# Mutating an antibody Fv against a Rhizobium BON domain protein

The surface covered by this antibody Fv, on a BON domain-containing protein from Rhizobium, combined a helical face with neighbouring loops, mixing nonpolar and charged side chains. All structures and changes in binding described here were computed, with nothing measured at the bench.

Target: MVFKPGTFFGEQPEIEVEFKNHAKLEEDIANALAVAGGIDAADVNVTVDGAGVVLSGSVATQEEIARATAVAEAISGTHPVRNDIAIG

Starting Fv: VH: EVKLEESGGGLVQPGGSMKLSCVASGIFFDVTGMSWVRQSPEKGLEWVAEIRIKLFNYATHYAASVKGRFTISRDDSKSSVYLQMNNLRPEDTGIYYCTTTRGPDRALNYWGQGTSLTVSS VL: DIVLTQSPASLAVSLGQRATISCRASESVSYEGYNFLNWFQQRPGQPPKLLIYAASKLASGVPARFSGSGSGTDFSLNIHPMEEDDTAMYFCQQSKGSSLTFGGGTKLEIK

Computed backbone of the complex, before any changes:
């Protein structure tokens, strides 16, 4: 269920990361990783639980790990992002 | 380390125009939301405008006091955000800070040193 | 716009003691368990620096002697122990409303 604060005047709905169920948030972050560029996201997994967003899997470089975290943080809002991605 | 560097301030007459620029480094600019905040002795800190990232269609929001007069924009290829200010008023006088936003929660996590704008006859 | 009222306007605290600054919002800045309330430190001649976001979460690089609490309309910033470098203006800021707004600030200094 997506729910947004009622005080956003005159603006289109944005992704309200805190207010989505975990499956929708996982999907939105995974889609953002796939379209943002600068990451080969094919082997990156997104899991959302009560403790936050977990990124796992593998990428080629440390720069890609840092960028994946930045992309996820741009979406996650109220959920902390934990990075368990390996270089592989 | 994050660095935000504003430029373009100065002295301008009421009714005039000015464009501020801010160049960012040390961040993934294309996935970082940007804002302008101003500070004056009389009004304290005032948020002015924000611009979202491409993932959010570059959506913009403005404070009521500047809506219709100010335009925020960004150029991701130059890691830059801009503020076009038209029909300037004395109450627009202040130090203008470029800031980043954390994400949808709109917390303003990094700030530049500011550029001064004076609107006076 | 959501009005944020800070108290006190000025506070003097002895080294090593506790400083407490209050921020009260004109309407709730909490939604679905998230507090859209942030705290900033501004030292003389410097821009503001984020200390606390989400009412209680420390920003990167901020020492643990800073803490935040509260929900709804009532929030507090706590500094313990007070150190000489903590002399600054402190501002609360809300991000729930369509416009971001700031409190009027609290001047904190060593007694």
């Amino acid at each position: 269920m997506v729910f947004k604060p009622g005080t956003f005047f005159g603006e289109q709905p944005e992704i309200e990361v805190e207010f989505k169920n975990h499956a929708k948030l996982e999907e939105d972050i995974a889609n953002a990783l796939a379209v943002a560029g600068g990451i080969d996201a094919a082997d990156v997994n997104v899991t959302v639980d009560g403790a936050g967003v977990v990124l796992s899997g593998s990428v080629a470089t440390q720069e890609e790990i840092a960028r994946a975290t930045a992309v996820a943080e741009a979406i996650s809002g109220t959920h902390p992002v934990r990075n368990d991605i390996a270089i592989g | 380390e994050v660095k935000l560097e504003e430029s373009g301030g100065g002295l301008v007459q009421p009714g005039g125009s000015m464009k501020l620029s801010c160049v960012a480094s040390g961040i993934f600019f294309d996935v970082t939301g940007m804002s302008w905040v101003r500070q004056s002795p009389e009004k304290g800190l005032e948020w002015v405008a924000e611009i979202r990232i491409k993932l959010f269609n570059y959506a913009t929001h403005y404070a009521a006091s500047v809506k219709g007069r100010f335009t925020i924009s960004r150029d991701d290829s130059k890691s830059s955000v801009y503020l076009q200010m038209n029909n300037l008023r004395p109450e627009d006088t202040g130090i203008y800070y470029c800031t980043t936003t954390r994400g949808p929660d709109r917390a303003l996590n990094y700030w530049g040193q500011g550029t001064s704008l004076t609107v006076s006859s | 716009d959501i009005v944020l009222t800070q108290s006190p306007a000025s506070l003097a605290v002895s080294l090593g003691q506790r400083a407490t600054i209050s921020c009260r919002a004109s309407e709730s800045v909490s939604y679905e368990g998230y507090n859209f309330l942030n705290w900033f430190q501004q030292r003389p001649g410097q821009p503001p620096k984020l200390l606390i976001y989400a009412a209680s979460k420390l920003a990167s690089g901020v020492p643990a002697r800073f803490s935040g609490s509260g929900s709804g309309t009532d929030f507090s910033l706590n500094i313990h122990p007070m150190e000489e470098d903590d002399t600054a203006m402190y501002f609360c800021q809300q991000s729930k409303g369509s416009s971001l707004t700031f409190g009027g600030g609290t001047k904190l200094e060593i007694k």

Numbering is sequential along each chain. Antibody residues are marked VH or VL, and all others are the target's.

Initially, VH Phe28, Asp30 and Val31 met the helix between Glu63 and Val71, CDR-H3 lay against Ile75 and Gly77, and CDR-L1 covered Phe19 and Thr78. Each mutant was made from, and compared with, the best design so far, called the parent.

## Mutant 1

VH alanine 59 to tryptophan with VL tyrosine 31 to valine gave a predicted gain and became the parent. The pose shifted, and the large indole reached Gln12, where alanine had made no lasting contact. VL Val31 still covered Phe19. The added packing may have helped, but neither mutation was tested alone.

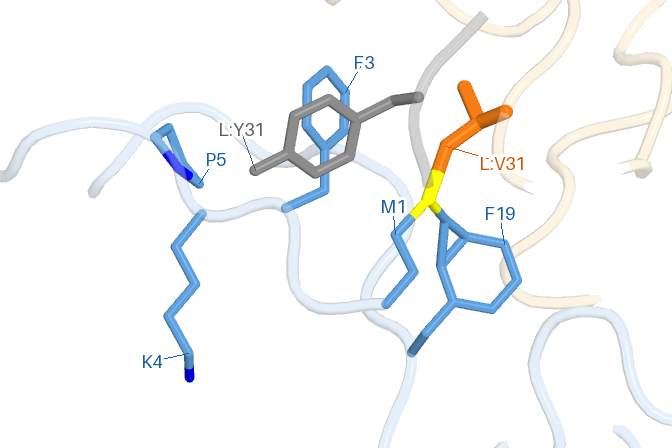
VL tyrosine 31 (gray) to valine (orange) is shown with target residues (blue) including Phe3 and Phe19. In every panel, a dashed line is a polar contact in that particular model; the text counts only contacts that most of the models share.

## Mutant 2

VH phenylalanine 28 to asparagine and tyrosine 58 to phenylalanine, with VL glutamate 32 to arginine and lysine 96 to arginine, caused a large predicted loss. No reliable complex emerged. Of the replaced residues, only VH Phe28 had steadily touched the target, at Glu63, Ala66, Arg67 and Ala70, making its lost ring the main suspect.

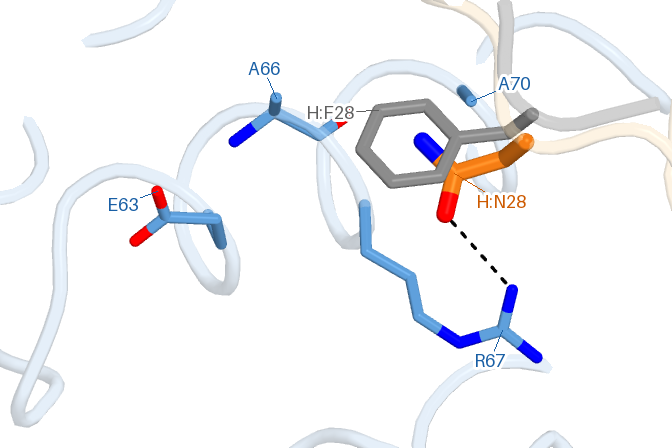
VH phenylalanine 28 to asparagine appears beside Glu63, Ala66, Arg67 and Ala70.

## Mutant 3

VL glutamate 32 to serine left predicted affinity about the same and was not kept. In a shifted pose, serine rested against Phe19, whereas the parent's glutamate had no regular partner. An added contact need not bring a benefit.

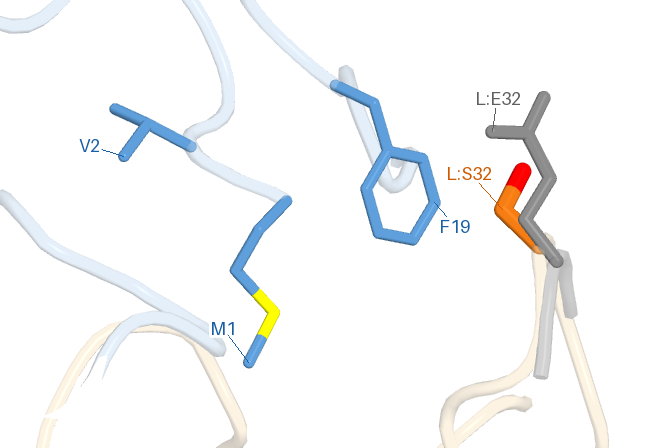
VL glutamate 32 to serine is drawn with Met1, Val2 and Phe19.

## Mutant 4

With VH phenylalanine 56 to leucine and proline 104 to leucine, plus VL glutamate 32 to serine, predicted affinity was higher, and all three were kept. As the pose moved, VH 56 left Ile75, VH 104 held Ile75 and Gly77 but lost Ala74, and VL Ser32 met Phe19. These contacts did not explain the gain.

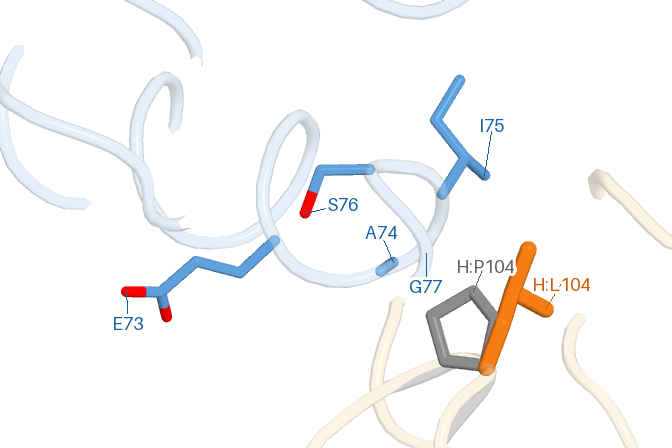
VH proline 104 to leucine appears alongside Glu73 through Gly77.

## Mutant 5

VL valine 31 to serine was predicted to bind more tightly and was carried forward. Packing against Phe19 gave way to a hydrogen bond with Glu18. In the new pose, VL Ser32 also bonded to Glu18, VL Ser32 and Tyr34 left Phe19, and VH Leu104 gained Val17 and Phe19. The loop's acid apparently suited small hydroxyl groups, and its nonpolar neighbours suited leucine.

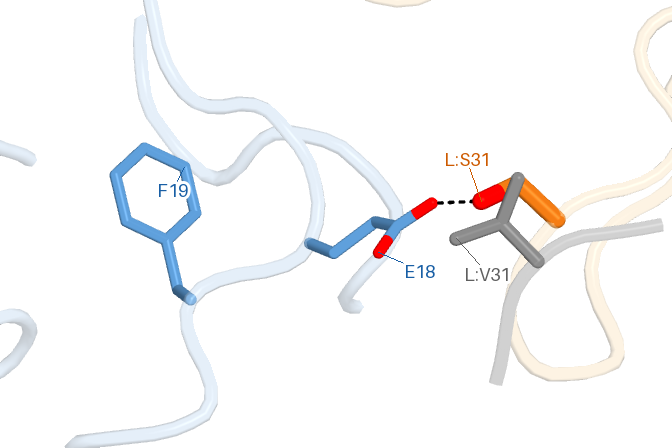
VL valine 31 to serine is shown with Glu18 and Phe19.

## Mutant 6

VH aspartate 30 to glutamate and tryptophan 59 to tyrosine, with VL tyrosine 34 to lysine, made predicted affinity far lower. The original residues had, respectively, formed a salt bridge with Arg67, covered Gln12 and Pro13, and leaned on Thr78. Without a dependable pose, the cause remained unresolved.

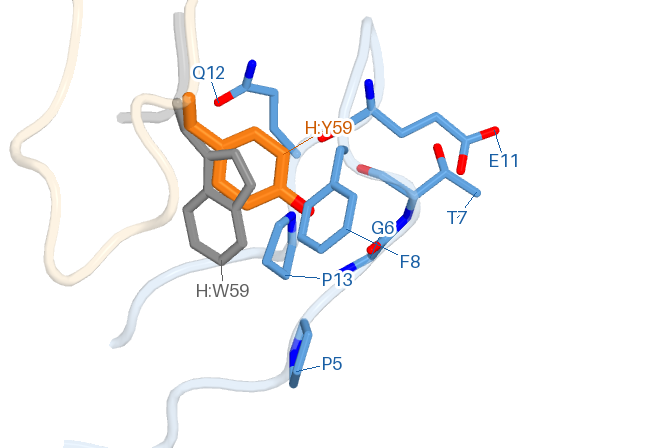
VH tryptophan 59 to tyrosine is overlaid on the parent's pose near Gln12 and Pro13.

## Mutant 7

VH leucine 104 to arginine, with VL serine 31 to aspartate and tyrosine 34 to leucine, brought a predicted loss. The pose changed, and arginine gained a salt bridge to Asp28 and backbone hydrogen bonds but left Val17 and Gly77. VL 34 moved from Thr78 to Phe19. VL 31 and 32 stopped bonding to Glu18, which may have repelled the new aspartate.

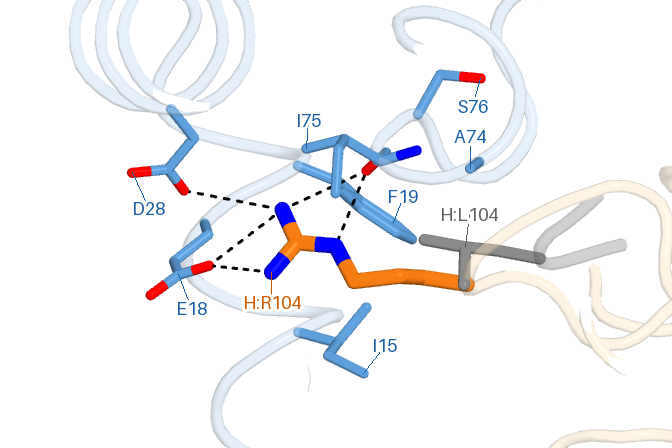
VH leucine 104 to arginine appears among Ile15, Phe19, Asp28 and Ile75.

## Mutant 8

In VH, tyrosine 58 to leucine, threonine 101 to leucine, aspartate 105 to isoleucine and asparagine 109 to leucine raised predicted affinity, giving a new parent. None of the old side chains had consistently touched the target, and among the new ones only VH Ile105 did, at Gly77 and Thr78. That packing plausibly contributed, although the pose also shifted and VH Leu55 left Ala32.

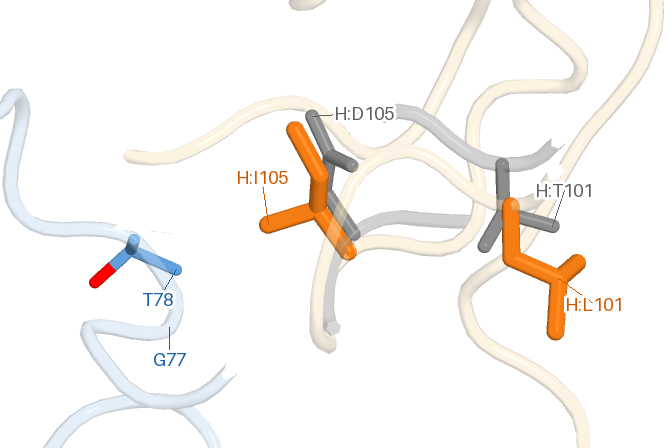
VH aspartate 105 to isoleucine and threonine 101 to leucine are drawn with Gly77 and Thr78.

## Mutant 9

VH leucine 56 to arginine was predicted to bind far more weakly. Leucine had only grazed Ile15, while arginine formed a salt bridge with Glu16. However, VH Leu104 lost Phe19, suggesting that the new charge pair came at the expense of more valuable nonpolar packing.

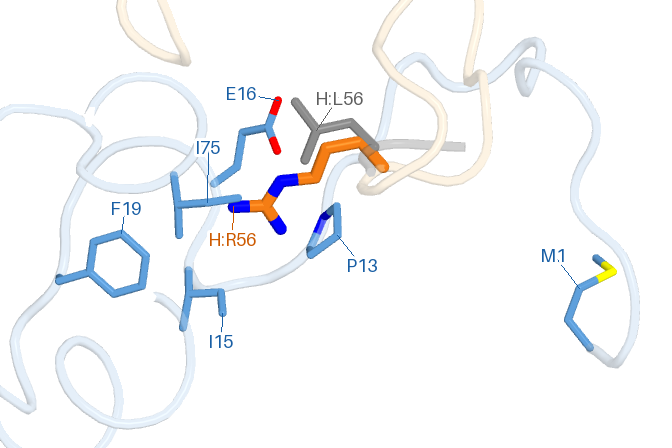
VH leucine 56 to arginine is shown with Ile15, Glu16 and Phe19.

## Mutant 10

Predicted affinity after VH glycine 103 to leucine and VL serine 32 to alanine was lower. Alanine, lacking a hydroxyl, traded hydrogen bonds with Glu18 and Lys20 for contact with Phe19. Leucine pressed on Ala74, which glycine had merely brushed. In the altered pose, VH Leu104 lost Ile15, Val17 and Phe19, and new hydrogen bonds from VH Arg102 apparently could not compensate.

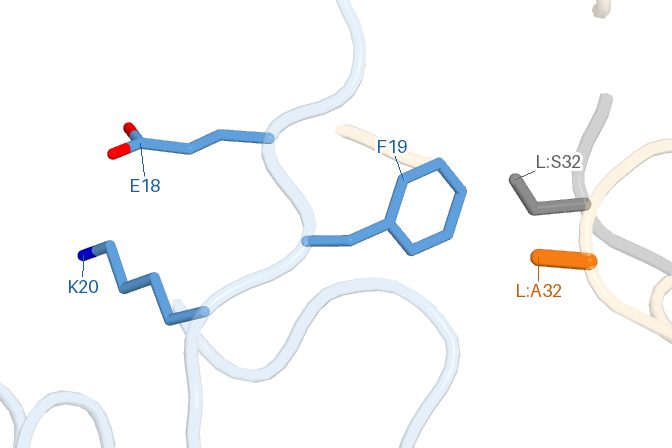
VL serine 32 to alanine appears beside Glu18, Phe19 and Lys20.

## Mutant 11

VH aspartate 30 to glycine alone produced a large predicted loss. It removed the carboxylate paired with Arg67, and the Fv could no longer be placed with confidence. That salt bridge probably anchored CDR-H1, though glycine may also have loosened the loop.

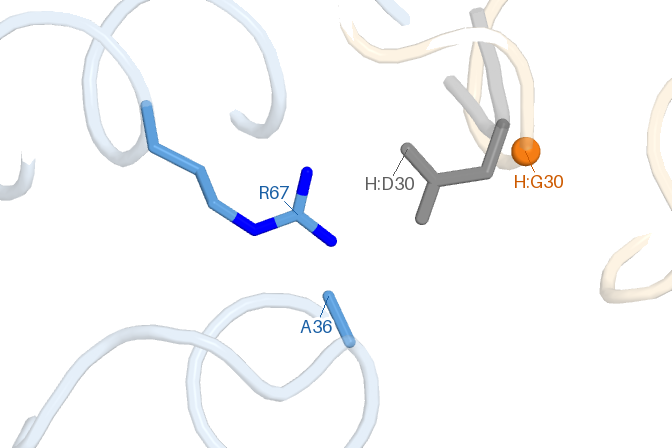
VH aspartate 30 to glycine is overlaid on the parent's pose with Ala36 and Arg67.

## Mutant 12

VH phenylalanine 28 to isoleucine and aspartate 30 to glutamate sharply lowered predicted affinity. The pose was uncertain, despite preserved hydrophobicity and charge. Isoleucine may have fitted the helix less well than a flat ring, or glutamate may have been too long to pair with Arg67.

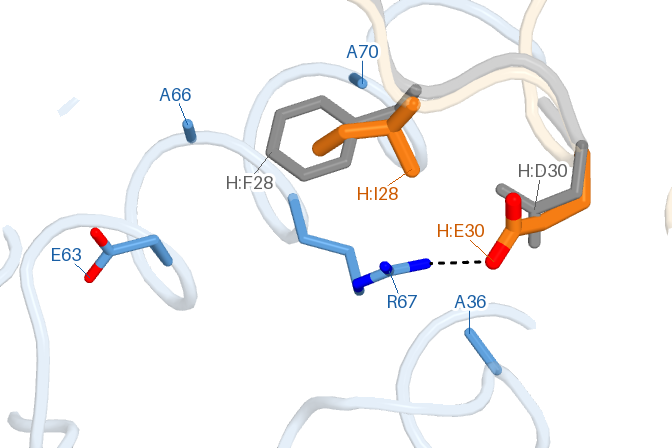
VH phenylalanine 28 to isoleucine and aspartate 30 to glutamate appear with Ala66, Arg67 and Ala70.

## Mutant 13

VH tryptophan 59 to alanine and isoleucine 105 to aspartate, with VL serine 31 to tyrosine, restored starting residues at a predicted loss. The pose shifted as VH 59 released Gln12, Pro13 and Ile15, VH 105 left Gly77 and Thr78, and VL 31 exchanged its Glu18 bond for Phe19 packing. This supported the earlier gains without separating them.

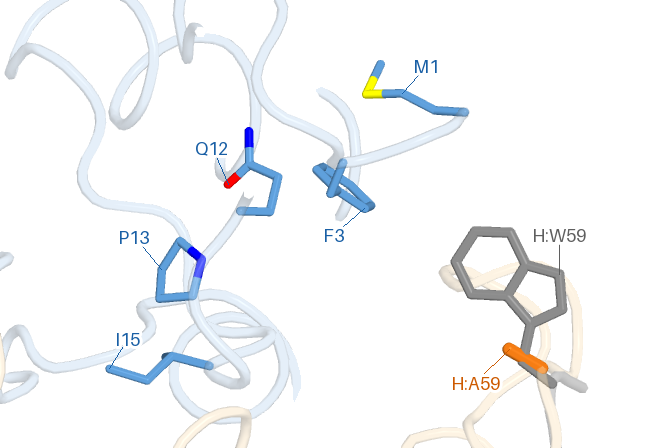
VH tryptophan 59 to alanine is drawn with Gln12, Pro13 and Ile15.

## Mutant 14

Combining VH phenylalanine 28 to valine and leucine 56 to methionine with VL serine 31 to threonine and tyrosine 34 to valine left predicted affinity much lower. In a changed pose, methionine met Ile15 more fully, but the smaller valines lost Glu63 and most contact with Thr78, respectively. The hydrogen bonds to Glu18 also vanished despite threonine's hydroxyl, so several losses may have added up.

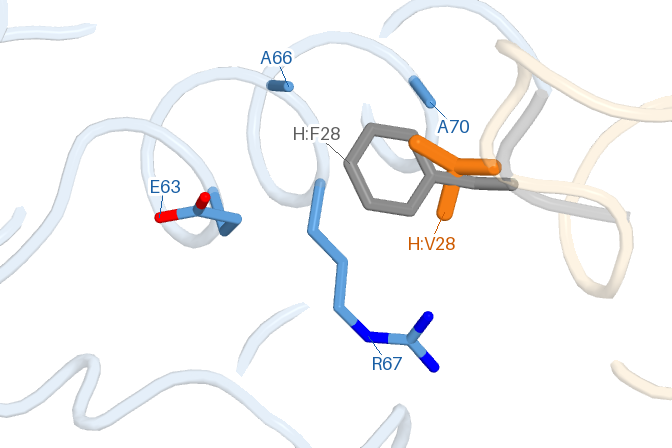
VH phenylalanine 28 to valine is shown against Glu63, Ala66, Arg67 and Ala70.

## Mutant 15

VH phenylalanine 28 to valine, valine 31 to glutamate, leucine 104 to alanine and isoleucine 105 to arginine led to a steep predicted loss. No trustworthy pose remained. Shrinking two broadly packed side chains could have been responsible, as could placing charges where nonpolar residues had met Ala70, Val71, Gly77 and Thr78.

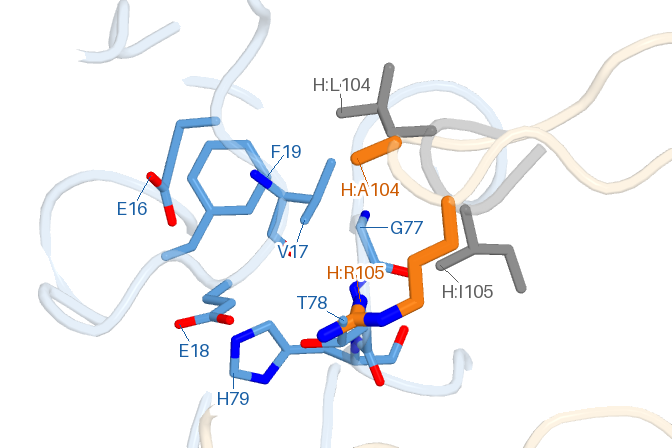
VH leucine 104 to alanine and isoleucine 105 to arginine are overlaid on the parent's pose near Val17, Phe19 and Thr78.

## Mutant 16

The mutant carrying VH arginine 52 to leucine and glycine 103 to leucine, plus VL serine 31 to asparagine, was predicted to bind more weakly. VH 52 nearly lost Ile15, and VL 31 skimmed Glu18 without bonding. As in mutant 10, VH Leu103 gained Ala74 while VH Leu104 lost Phe19, hinting that bulk here disturbed CDR-H3.

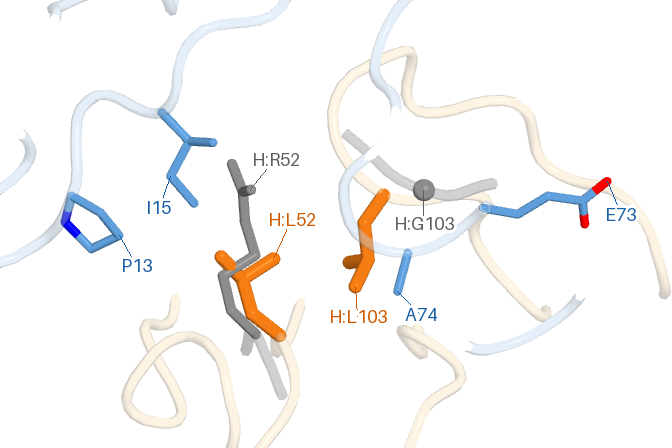
VH glycine 103 to leucine and arginine 52 to leucine appear with Ile15 and Ala74.

## Mutant 17

VH phenylalanine 28 to isoleucine, leucine 56 to phenylalanine and leucine 104 to valine, with VL serine 31 to glycine, greatly reduced predicted affinity. The complex was too uncertain to interpret. Residues serving the helix, the Ile15–Phe19 stretch and the Glu18 bond had changed together, so none could be singled out.

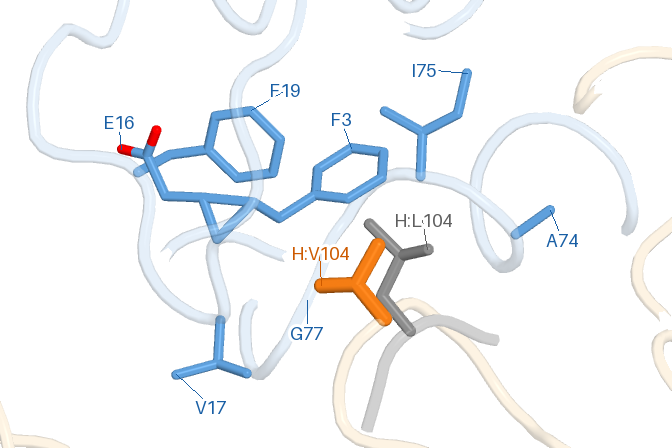
VH leucine 104 to valine is drawn among Val17, Phe19, Ile75 and Gly77.

## Mutant 18

VH isoleucine 53 to leucine with VL serine 31 to tyrosine gave a predicted loss. Leucine firmed up a faint contact with Ala74, but tyrosine lay against Glu18 without serine's hydrogen bond. The pose shifted, perhaps to accommodate the ring, and VH Arg52, Leu104 and Ile105 lost Ile15, Phe19 and Gly77, respectively.

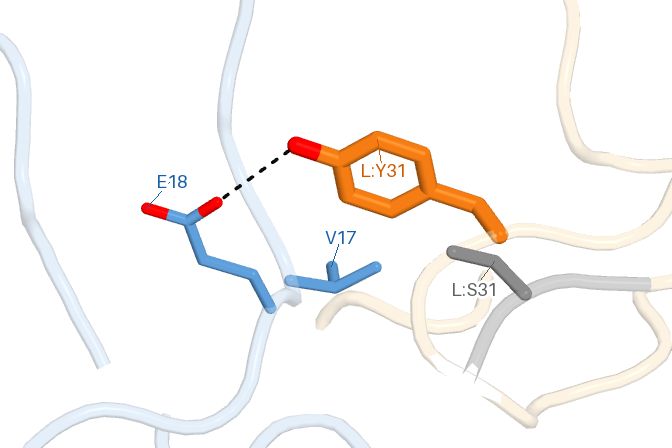
VL serine 31 to tyrosine appears beside Val17 and Glu18.

## What this target wants from a binder

Mutant 8 was the best design, with a confidently modelled interface and far higher predicted affinity than the starting Fv.

Final Fv: VH: EVKLEESGGGLVQPGGSMKLSCVASGIFFDVTGMSWVRQSPEKGLEWVAEIRIKLLNLWTHYAASVKGRFTISRDDSKSSVYLQMNNLRPEDTGIYYCTTLRGLIRALLYWGQGTSLTVSS VL: DIVLTQSPASLAVSLGQRATISCRASESVSSSGYNFLNWFQQRPGQPPKLLIYAASKLASGVPARFSGSGSGTDFSLNIHPMEEDDTAMYFCQQSKGSSLTFGGGTKLEIK

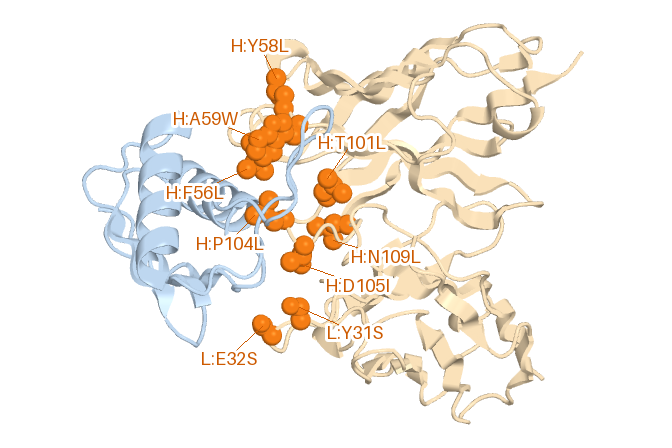
The final complex shows the target in pale blue, the Fv in pale orange and mutated side chains as orange spheres.

On the helix, the predictions favored an aromatic ring at VH 28, aspartate at VH 30 opposite Arg67, and a small nonpolar residue at VH 31. On the loops, they favored tryptophan at VH 59 over Gln12, Pro13 and Ile15, leucine at VH 104 bridging the Ile15–Phe19 stretch to Ile75, and VH Ile105 and VL Tyr34 against Thr78. Serines at VL 31 and 32 suited Glu18, the latter also reaching Lys20.

Single mutations supported VH Asp30 and VL Ser31 most directly and argued against arginine at VH 56; the other preferences rested on combinations. Those disfavored bulk at VH 103 or VL 31, and new salt bridges gained at the cost of established packing and hydrogen bonds.